The target is a helix-turn-helix transcriptional regulator from Pseudomonadota, possibly a single domain of it.

Target sequence: MKLSKALKAFAERAKESDTYWVERAKLDFAQGLEEQRIRAGMTYAAIAEKLGTSAAYISKVFRGDANLTIESMVKLARSTDSKVSIQIVNEKFDAQRWANTISAQAKSVPVQAIRTPTVVRIDKYRQNDDAPRAA

Starting minibinder: MTEEEEERLERKMEEAFELMEKGYKEPSSEARMFAMVFILVLDILEAMDEEEVDPNDPDVKLNLRILRAFRSGNLPEGPEKVMEVLRENQ

A model of the two together, with the target as the first chain:
């Protein structure tokens, strides 16, 4: 599907907003934390108990609705046997595009990133907990 | 997508963006839902603009249903209602 010039311009304008990037970062952290929760086989209740906090707080975190401190992010990650790794990159940095550009220069052909076609996996935006609870 | 459908989508995107911006300063459950929906719809639009996608991929079909529901004026009224709309448009 091809976006119109108007929609493309809107998308660029939206990405000039600090609010957009704050909400994106909160959502991205929640999604990564959810992946680690599932890998660790933990329920939301188990995380809340391990951290000595409320189920309401944990629910807020996993919805991407908490403006977390670095300390809180670290504690949440460690509760799922994971760790926080932070990178601050140039706004136009694209590690996958960078790697593909190097390969394409050897072939003299512009290569769309070797990444699979981008498809948004809706499950990352769900807030449901399908895992059985642990008391 | 027709010109009318695209214009409607643009209006809905602008509405959701404005509510996300307001919700950063004045938090509410409605504003939080608009932020999530805005980011989701923007991700879908950009992903489909860059590449041809497999029309048989279940996630692609779901993405298109989400776009259609959003464009049709199904703005979030609350977390449960948004999830109902998304599930019913599968």
């Amino acid at each position: 599907m091809k976006l119109s010039k108007a929609l493309k311009a809107f998308a660029e304008r939206a990405k000039e907003s600090d609010t957009y990037w704050v909400e994106r970062a909160k959502l991205d952290f929640a999604q990564g934390l959810e992946e680690q929760r599932i890998r660790a086989g933990m329920t939301y209740a188990a995380i809340a108990e391990k951290l000595g906090t409320s189920a309401a707080y944990i629910s807020k975190v996993f919805r991407g609705d908490a403006n977390l401190t670095i300390e809180s992010m670290v504690k949440l990650a460690r509760s799922t046997d994971s760790k926080v790794s932070i990178q601050i990159v140039n706004e136009k940095f694209d590690a996958q595009r960078w790697a593909n550009t190097i390969s394409a220069q050897a072939k003299s052909v512009p290569v769309q990133a070797i990444r699979t076609p981008t498809v948004v996996r809706i499950d990352k935006y769900r807030q449901n907990d399908d895992a059985p609870r642990a008391a | 997508m027709t010109e009318e459908e695209e214009e409607r989508l643009e209006r809905k995107m602008e509405e959701a963006f404005e509510l996300m911006e307001k919700g950063y300063k004045e938090p509410s459950s409605e504003a939080r839902m608009f932020a999530m929906v805005f980011i989701l719809v923007l991700d879908i639009l950009e992903a489909m603009d860059e590449e041809e996608v497999d029309p048989n991929d279940p996630d692609v079909k779901l993405n298109l249903r989400i776009l259609r529901a959003f464009r049709s004026g199904n703005l979030p009224e609350g977390p449960e209602k948004v999830m109902e709309v998304l599930r019913e448009n599968q």

All structures and binding outcomes described here come from computation, and none has been measured in an experiment.

## Mutant 1: Asn63→Asp

Asn63, on the binder's third helix, hydrogen-bonds to the backbone of target Val120. Asn63→Asp: no real change in predicted binding, so the starting sequence remains the working design.

Asp63 has no lasting contact with the target. The binder shifts, and its Glu6 loses its hydrogen bonds to target Ser4. A charged aspartate cannot donate a hydrogen bond as the amide can, yet the bond to Val120 appears dispensable.

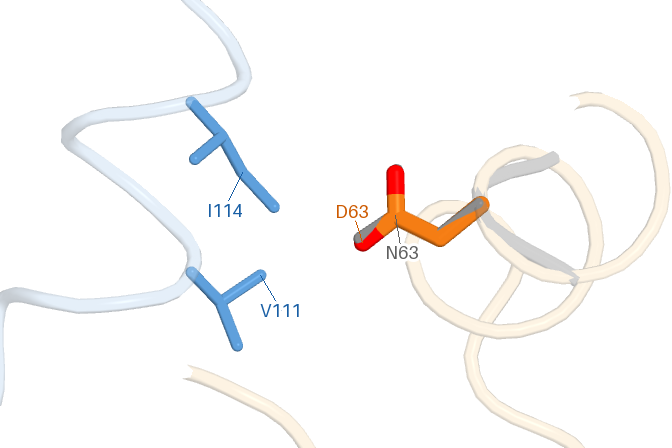
Asn63→Asp near target Val111 and Ile114, with the old binder laid onto the new pose, the old side chain in gray, the new in orange and target residues in blue. These views use one predicted model apiece and draw its polar contacts as dashes; the description keeps to bonds found in a majority of the models.

## Mutant 2: Ala47→Val + Met48→Tyr + Asn63→Ser

On helix 2, Ala47 grazes target Thr118, while Met48 lies against target Met1 and shares a backbone hydrogen bond with it. Asn63 bonds to target Val120. Predicted affinity for this combination is greatly diminished versus the working design.

The mutant has no reliable placement on the target. Larger side chains at 47 and 48 may crowd the end of helix 2, but the three mutations cannot be judged separately.

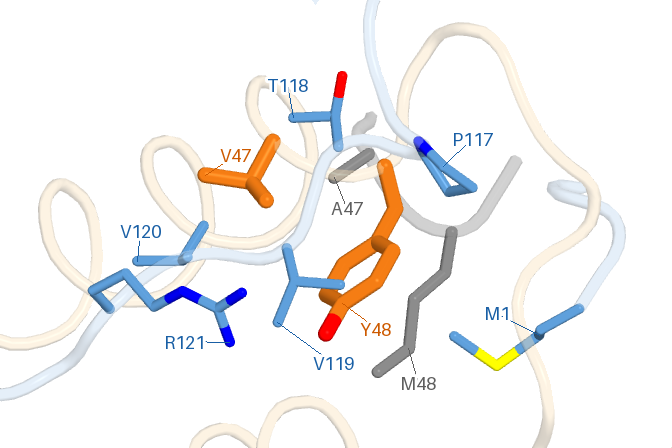
Ala47→Val + Met48→Tyr laid onto the earlier design's pose, with target Met1 and Pro117 through Arg121.

## Mutant 3: Glu21→Asn

Glu21, on helix 1, hydrogen-bonds to target Ser17 and Thr19. There is reason to expect that Glu21→Asn makes binding neither stronger nor weaker, and the working design stands.

The shorter Asn21 only brushes those residues. This suggests that neither the charge nor the hydrogen bonds matter much, at least when the replacement is polar.

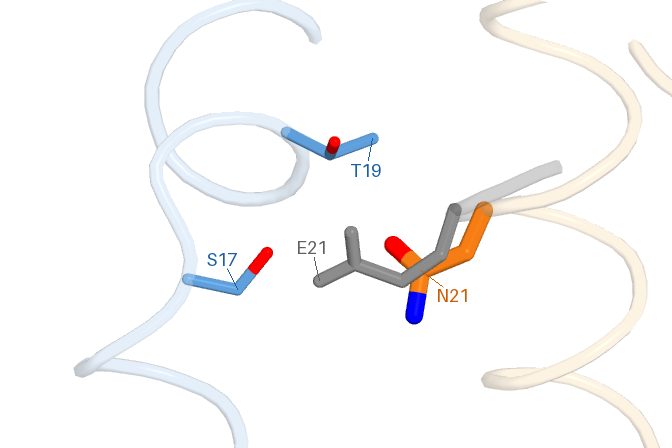
Glu21→Asn beside target Ser17 and Thr19.

## Mutant 4: Asn63→Ile

Here a branched hydrophobic side chain replaces the amide that bonds to the backbone of target Val120. Predicted affinity following Asn63→Ile turns out much lower.

No dependable complex emerges. Aspartate gave up the same hydrogen bond without penalty, so the trouble more likely lies in isoleucine's shape or nonpolar character.

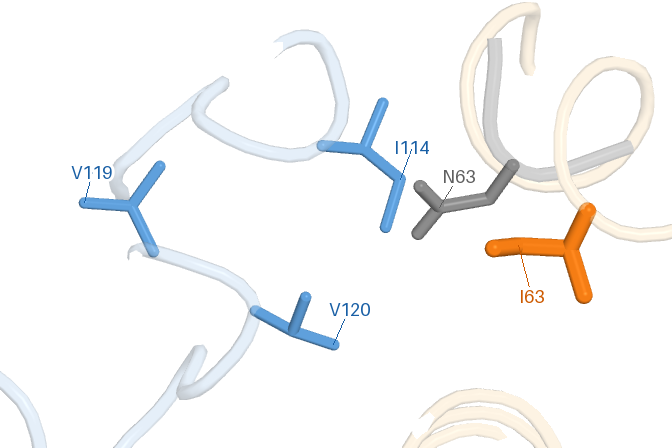
Asn63→Ile with target Ile114, Val119 and Val120.

## Mutant 5: Arg32→Leu

Arg32, early in helix 2, rests against target Asp65 and forms a salt bridge with it, while also sitting near the like charge of target Arg63. Arg32→Leu: a far worse binder by prediction.

The binder's position becomes uncertain. Leucine removes any repulsion from Arg63 but also the salt bridge, and it probably suits this highly charged patch poorly.

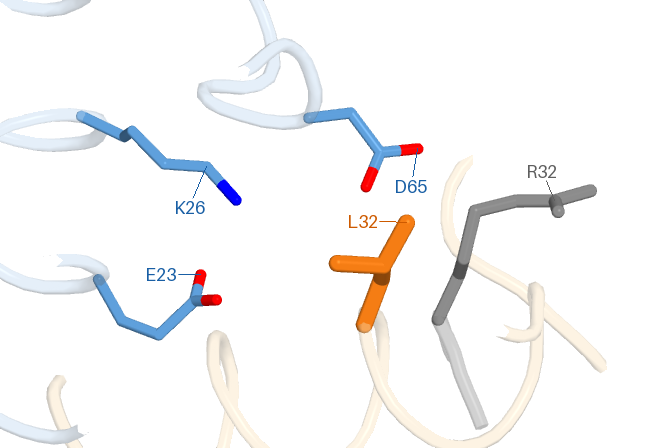
Arg32→Leu with target Glu23, Lys26 and Asp65.

## Mutant 6: Asn63→Leu

Leucine is close to asparagine in shape but has no polar group to offer the backbone of target Val120. With Asn63→Leu, computed affinity falls steeply from that of the working design.

Again there is no trustworthy pose. Leucine is easier on a helix than isoleucine, so their shared result points toward aliphatic character as the problem at 63.

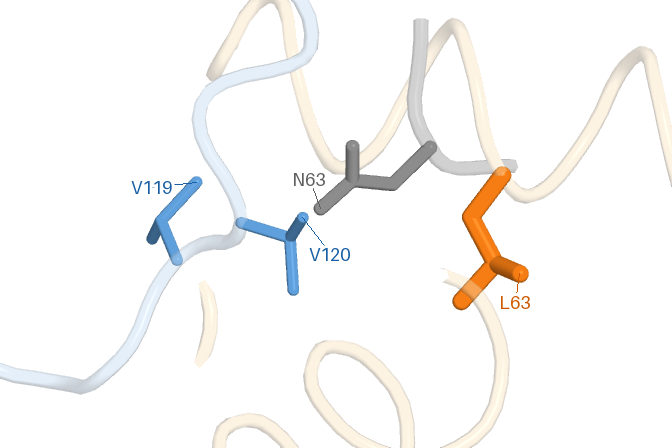
Asn63→Leu laid onto the earlier design's pose, beside target Val119 and Val120.

## Mutant 7: Met13→Gln

Met13, on helix 1, leans against the ring of target Phe10. There is reason to expect that Met13→Gln makes binding much weaker.

The mutant finds no well-defined place on the target. Glutamine has roughly methionine's length but ends in an amide, so this contact seems to need a nonpolar side chain as well as reach.

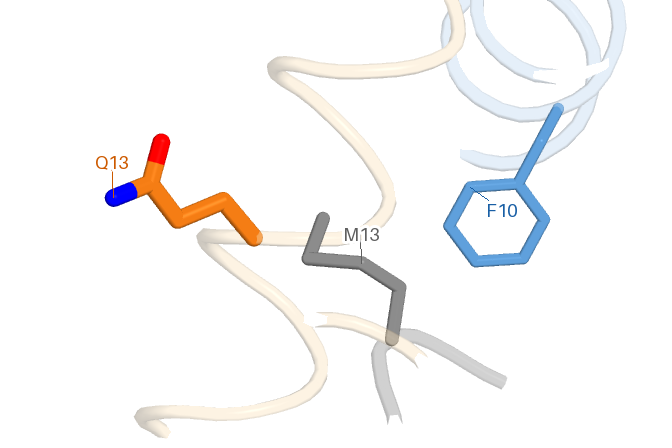
Met13→Gln laid onto the earlier design's pose, next to target Phe10.

## Mutant 8: Glu21→Ile

This mutation puts a hydrophobe where Glu21 hydrogen-bonds to target Ser17 and Thr19. Modelled affinity following Glu21→Ile turns out lower.

The pose is too uncertain to read contacts from. Since asparagine was tolerated with hardly any contact, the cost plausibly comes from setting a branched, greasy group beside the target's hydroxyls.

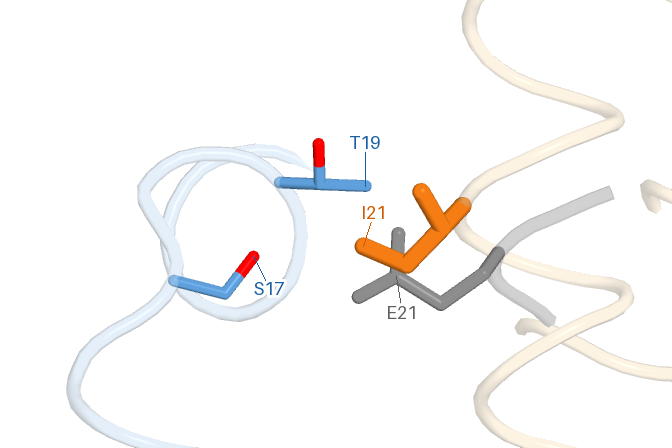
Glu21→Ile beside target Ser17 and Thr19.

## Mutant 9: Glu46→Ile

Glu46, late in helix 2, forms a salt bridge with target Lys15. Glu46→Ile: a much poorer predicted binder.

No convincing arrangement of the two chains remains. Isoleucine cannot pair with the lysine, so the salt bridge may be an important anchor, although β-branching could also disturb the helix.

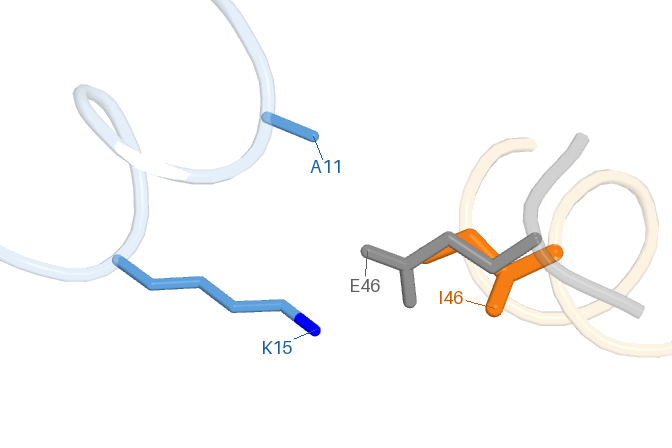
Glu46→Ile laid onto the earlier design's pose, with target Ala11 and Lys15.

## Mutant 10: Tyr24→Arg + Arg32→Lys + Glu50→Asp

Tyr24, on helix 1, covers target Thr19 and Val22. On helix 2, Arg32 pairs with target Asp65 near target Arg63, and Glu50 has no persistent partner. Predicted affinity improves over the working design, and all three mutations are carried forward.

The binder settles into a shifted pose. Its Arg24 retains the Thr19 contact, and Asp50 makes a backbone hydrogen bond with target Met1. Lys32 still touches Asp65 but now forms its salt bridge with target Glu23, and its like-charged neighbor becomes target Lys26. Unlike leucine, lysine preserves the positive charge that this patch appears to prefer. No single mutation can be credited with the gain.

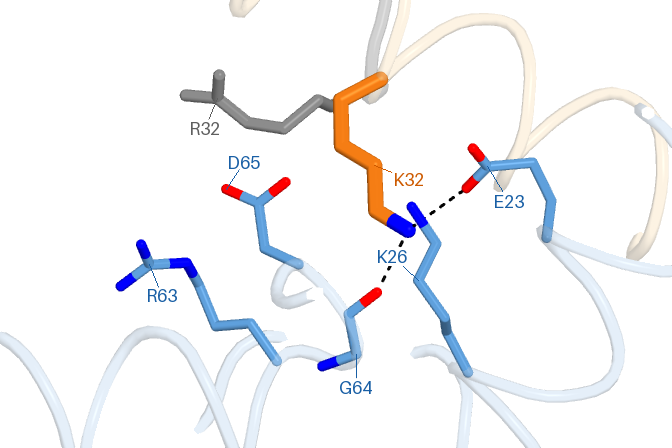
Arg32→Lys among target Glu23, Lys26, Arg63, Gly64 and Asp65.

## Mutant 11: Glu10→Leu

Glu10, on helix 1, lies against target Leu7. There is reason to expect that Glu10→Leu makes binding stronger, and it joins the working design.

Leu10 keeps the Leu7 contact and reaches target Phe10 as well. Replacing a carboxylate with a hydrocarbon likely completes the nonpolar cover over this face of the target helix, mirroring the loss predicted when nearby Met13 is made polar.

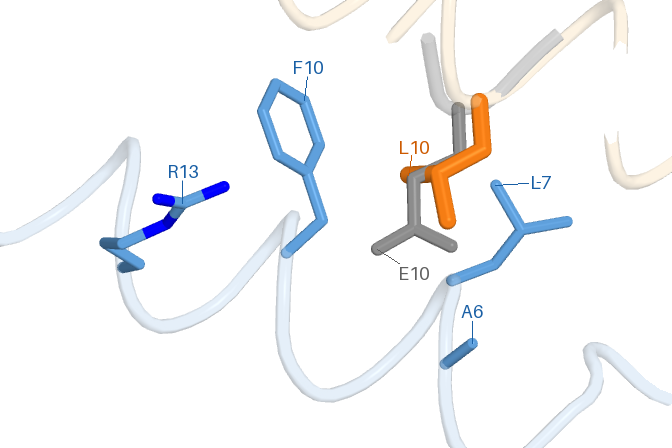
Glu10→Leu with target Ala6, Leu7, Phe10 and Arg13.

## Mutant 12: Glu51→Phe

Glu51, in the loop after helix 2, makes only glancing contact with target Met1 in the working design. Computed affinity following Glu51→Phe turns out lower.

Phe51 merely skims target Asn100. As the pose moves, binder Asp49 gains contact with target Lys2, and Asp50 loses its backbone bond to target Met1. The ring apparently finds no pocket to bury itself in.

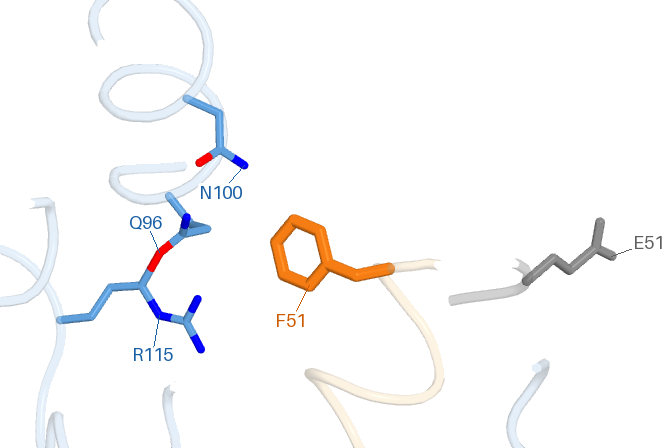
Glu51→Phe with target Gln96, Asn100 and Arg115, the old binder laid onto the new pose.

## Mutant 13: Asn63→His

Histidine brings a polar aromatic ring to the position where Asn63 bonds to the backbone of target Val120. Asn63→His: a better predicted binder, and the new working design.

The pose changes, and His63 lies against target Trp98. Binder Lys32 re-forms its salt bridge with target Glu23, close to Lys26, and adds a hydrogen bond to the backbone of target Gly64. The bond between Asp50 and target Met1 disappears. Histidine may succeed because it offers tryptophan a flat surface while staying polar, which isoleucine and leucine cannot do.

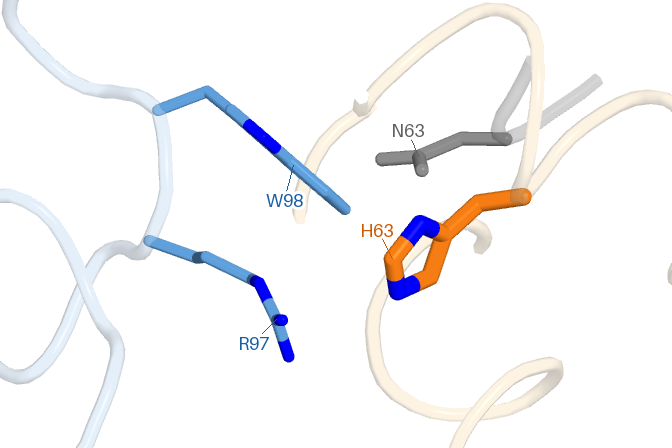
Asn63→His with target Arg97 and Trp98, the old binder laid onto the new pose.

## Mutant 14: Glu6→Asp

Glu6, near the start of helix 1, hydrogen-bonds to both the side chain and backbone of target Ser4, and touches target Leu7. Predicted affinity is essentially retained with Glu6→Asp, and the working design keeps its glutamate.

Asp6 still hydrogen-bonds to Ser4 but gives up the backbone bond and the packing. Binder Leu42 also loses touch with target Tyr20. A carboxylate within reach of the serine seems sufficient.

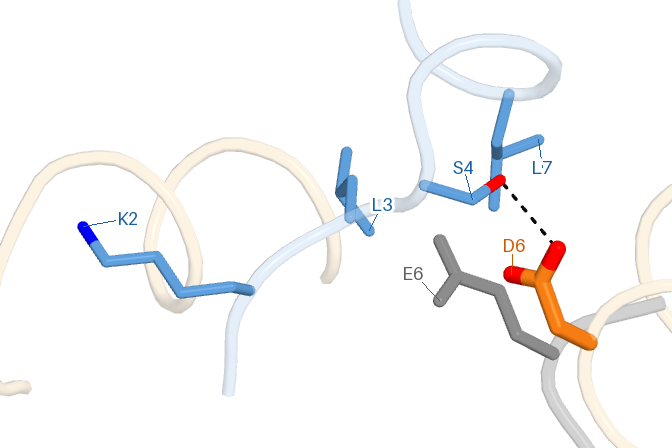
Glu6→Asp with target Lys2, Leu3, Ser4 and Leu7.

## Mutant 15: Met1→Tyr + Phe38→Met + Val53→Phe

The binder's Met1 touches the target's Met1. Phe38, on helix 2, nestles among target Phe10, Ala14 and Tyr20, and Val53, in the following loop, meets target Trp98. There is reason to expect that these mutations together make binding far weaker.

Tyr1 keeps its contact, but Met38 no longer reaches Ala14, and Phe53 has no stable partner. In the altered pose, binder Asp43 and Asp59 lose their salt bridges to target Arg97, and Leu42 leaves Tyr20. Both a looser fit at 38 and disruption around Trp98 are plausible causes, and this mutant cannot distinguish them.

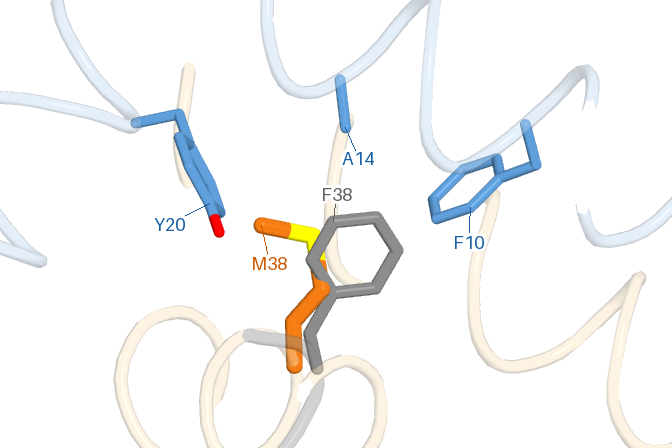
Phe38→Met with target Phe10, Ala14 and Tyr20.

## Mutant 16: Arg24→Trp + Asp43→Ser + His63→Trp

The binder's Arg24 lightly touches target Thr19. Asp43, on helix 2, forms salt bridges with the target's Arg24 and Arg97, and His63 sits against target Trp98. Predicted affinity following the triple mutation turns out much lower.

Trp24 meets target Glu23, Ser43 scarcely reaches target Arg24, and Trp63 holds no consistent contact. The binder moves, and its Glu14 gains a salt bridge with target Arg13, while Lys32 parts from target Gly64 and Leu40 from target Leu27. Removing the acid between the arginines is a likely contributor, though either tryptophan could share the blame.

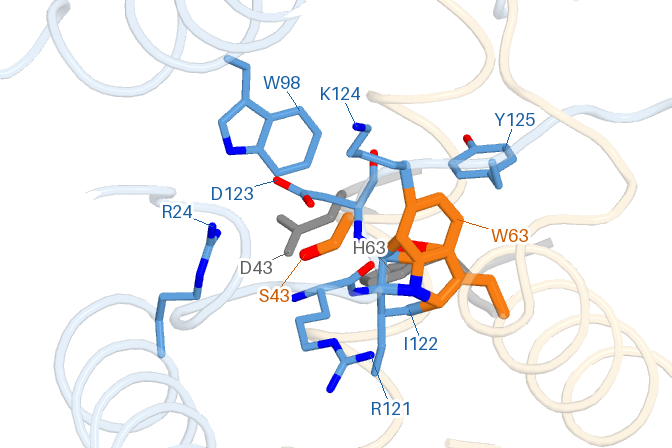
Asp43→Ser + His63→Trp with target Arg24, Trp98 and Arg121 through Tyr125.

## Mutant 17: Leu10→Glu + Lys32→Arg + Asp50→Glu

These mutations restore three starting residues. Leu10 covers target Ala6, Leu7 and Phe10, and Asp50 grazes target Gln96. Lys32 pairs with target Glu23, bonds to Gly64 and touches Asp65. The triple reversion: a worse binder by computation.

Glu10 loses Phe10. Arg32 keeps the Glu23 salt bridge but not the Gly64 contacts, Glu50 approaches the like charge of target Asp94, and binder Leu42 slips off target Tyr20. The result agrees with the benefit predicted for Leu10 alone, but leaves the contributions of 32 and 50 unresolved.

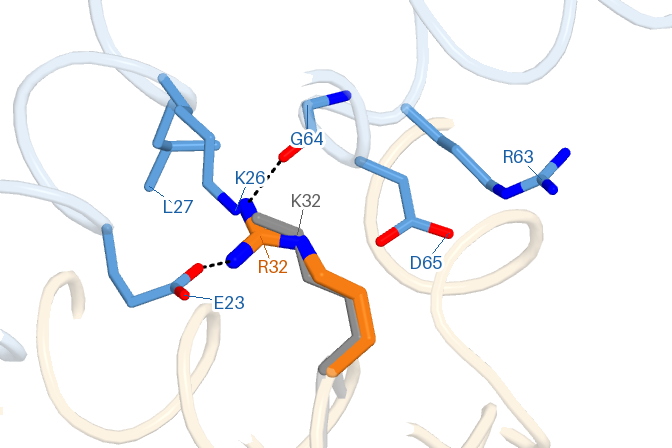
Lys32→Arg with target Glu23, Lys26, Leu27, Arg63, Gly64 and Asp65.

## Mutant 18: Glu21→His + Leu42→Tyr + Pro79→Glu

Glu21 hydrogen-bonds to target Ser17. Leu42, on helix 2, fits against target Ala11 and Tyr20, and Pro79, on helix 4, touches target Arg63. Modelled affinity for this mutant is sharply diminished versus the working design.

No credible pose is obtained. Tyrosine may be too large for the space beside Ala11, but the other two mutations could matter as much.

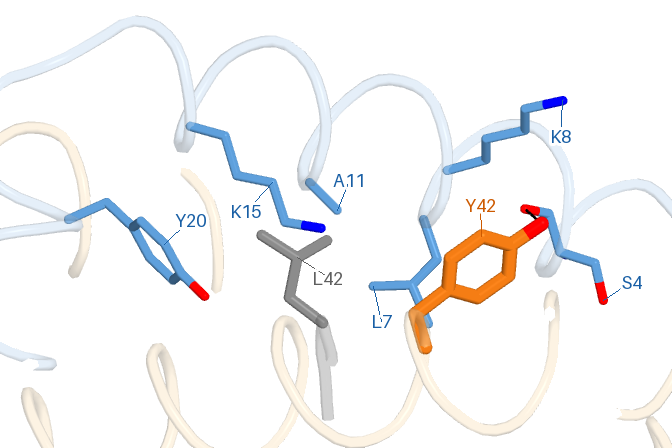
Leu42→Tyr with target Ser4, Leu7, Lys8, Ala11, Lys15 and Tyr20.

## The resulting design

The best design overall is mutant 13, which carries Glu10→Leu + Tyr24→Arg + Arg32→Lys + Glu50→Asp + Asn63→His. It is predicted to bind far better than the starting minibinder, with a confidently modelled interface.

Final sequence: MTEEEEERLLRKMEEAFELMEKGRKEPSSEAKMFAMVFILVLDILEAMDDEEVDPNDPDVKLHLRILRAFRSGNLPEGPEKVMEVLRENQ

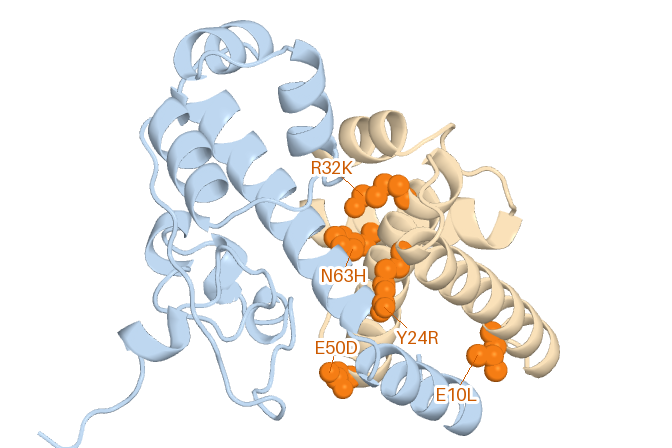
The whole final complex, with the target in pale blue, the binder in pale orange and side chains that differ from the start as orange spheres.

## What the target wants

The predictions favor a nonpolar core over the target's Leu7, Phe10, Ala11, Ala14 and Tyr20. Binder Leu10 and Met13 have direct support from single mutations. Phe17, Met20, Phe38, Ile39 and Leu42 complete the core, though none is tested alone.

Around it, the predictions favor matched charges: an acid at binder 46 for target Lys15, and a base at 32 for target Glu23 and Asp65. Asp43, between target Arg24 and Arg97, looks worth keeping on less direct evidence. At 63, histidine is preferred, joining binder Ile44, Ala47, Val53, Asp59 and Val60 around target Trp98. Helix 4 adds untested salt bridges from Glu80 to target Arg63 and from Arg87 to target Glu34.

There is some latitude at the edges, where 6 accepts aspartate and 21 accepts asparagine. The substitutions to avoid, by these predictions, are glutamine at 13, phenylalanine at 51, and aliphatic replacements for the polar residues at 21, 32, 46 and 63. Added hydrophobicity is favored where it extends the existing nonpolar patch, as it does at 10.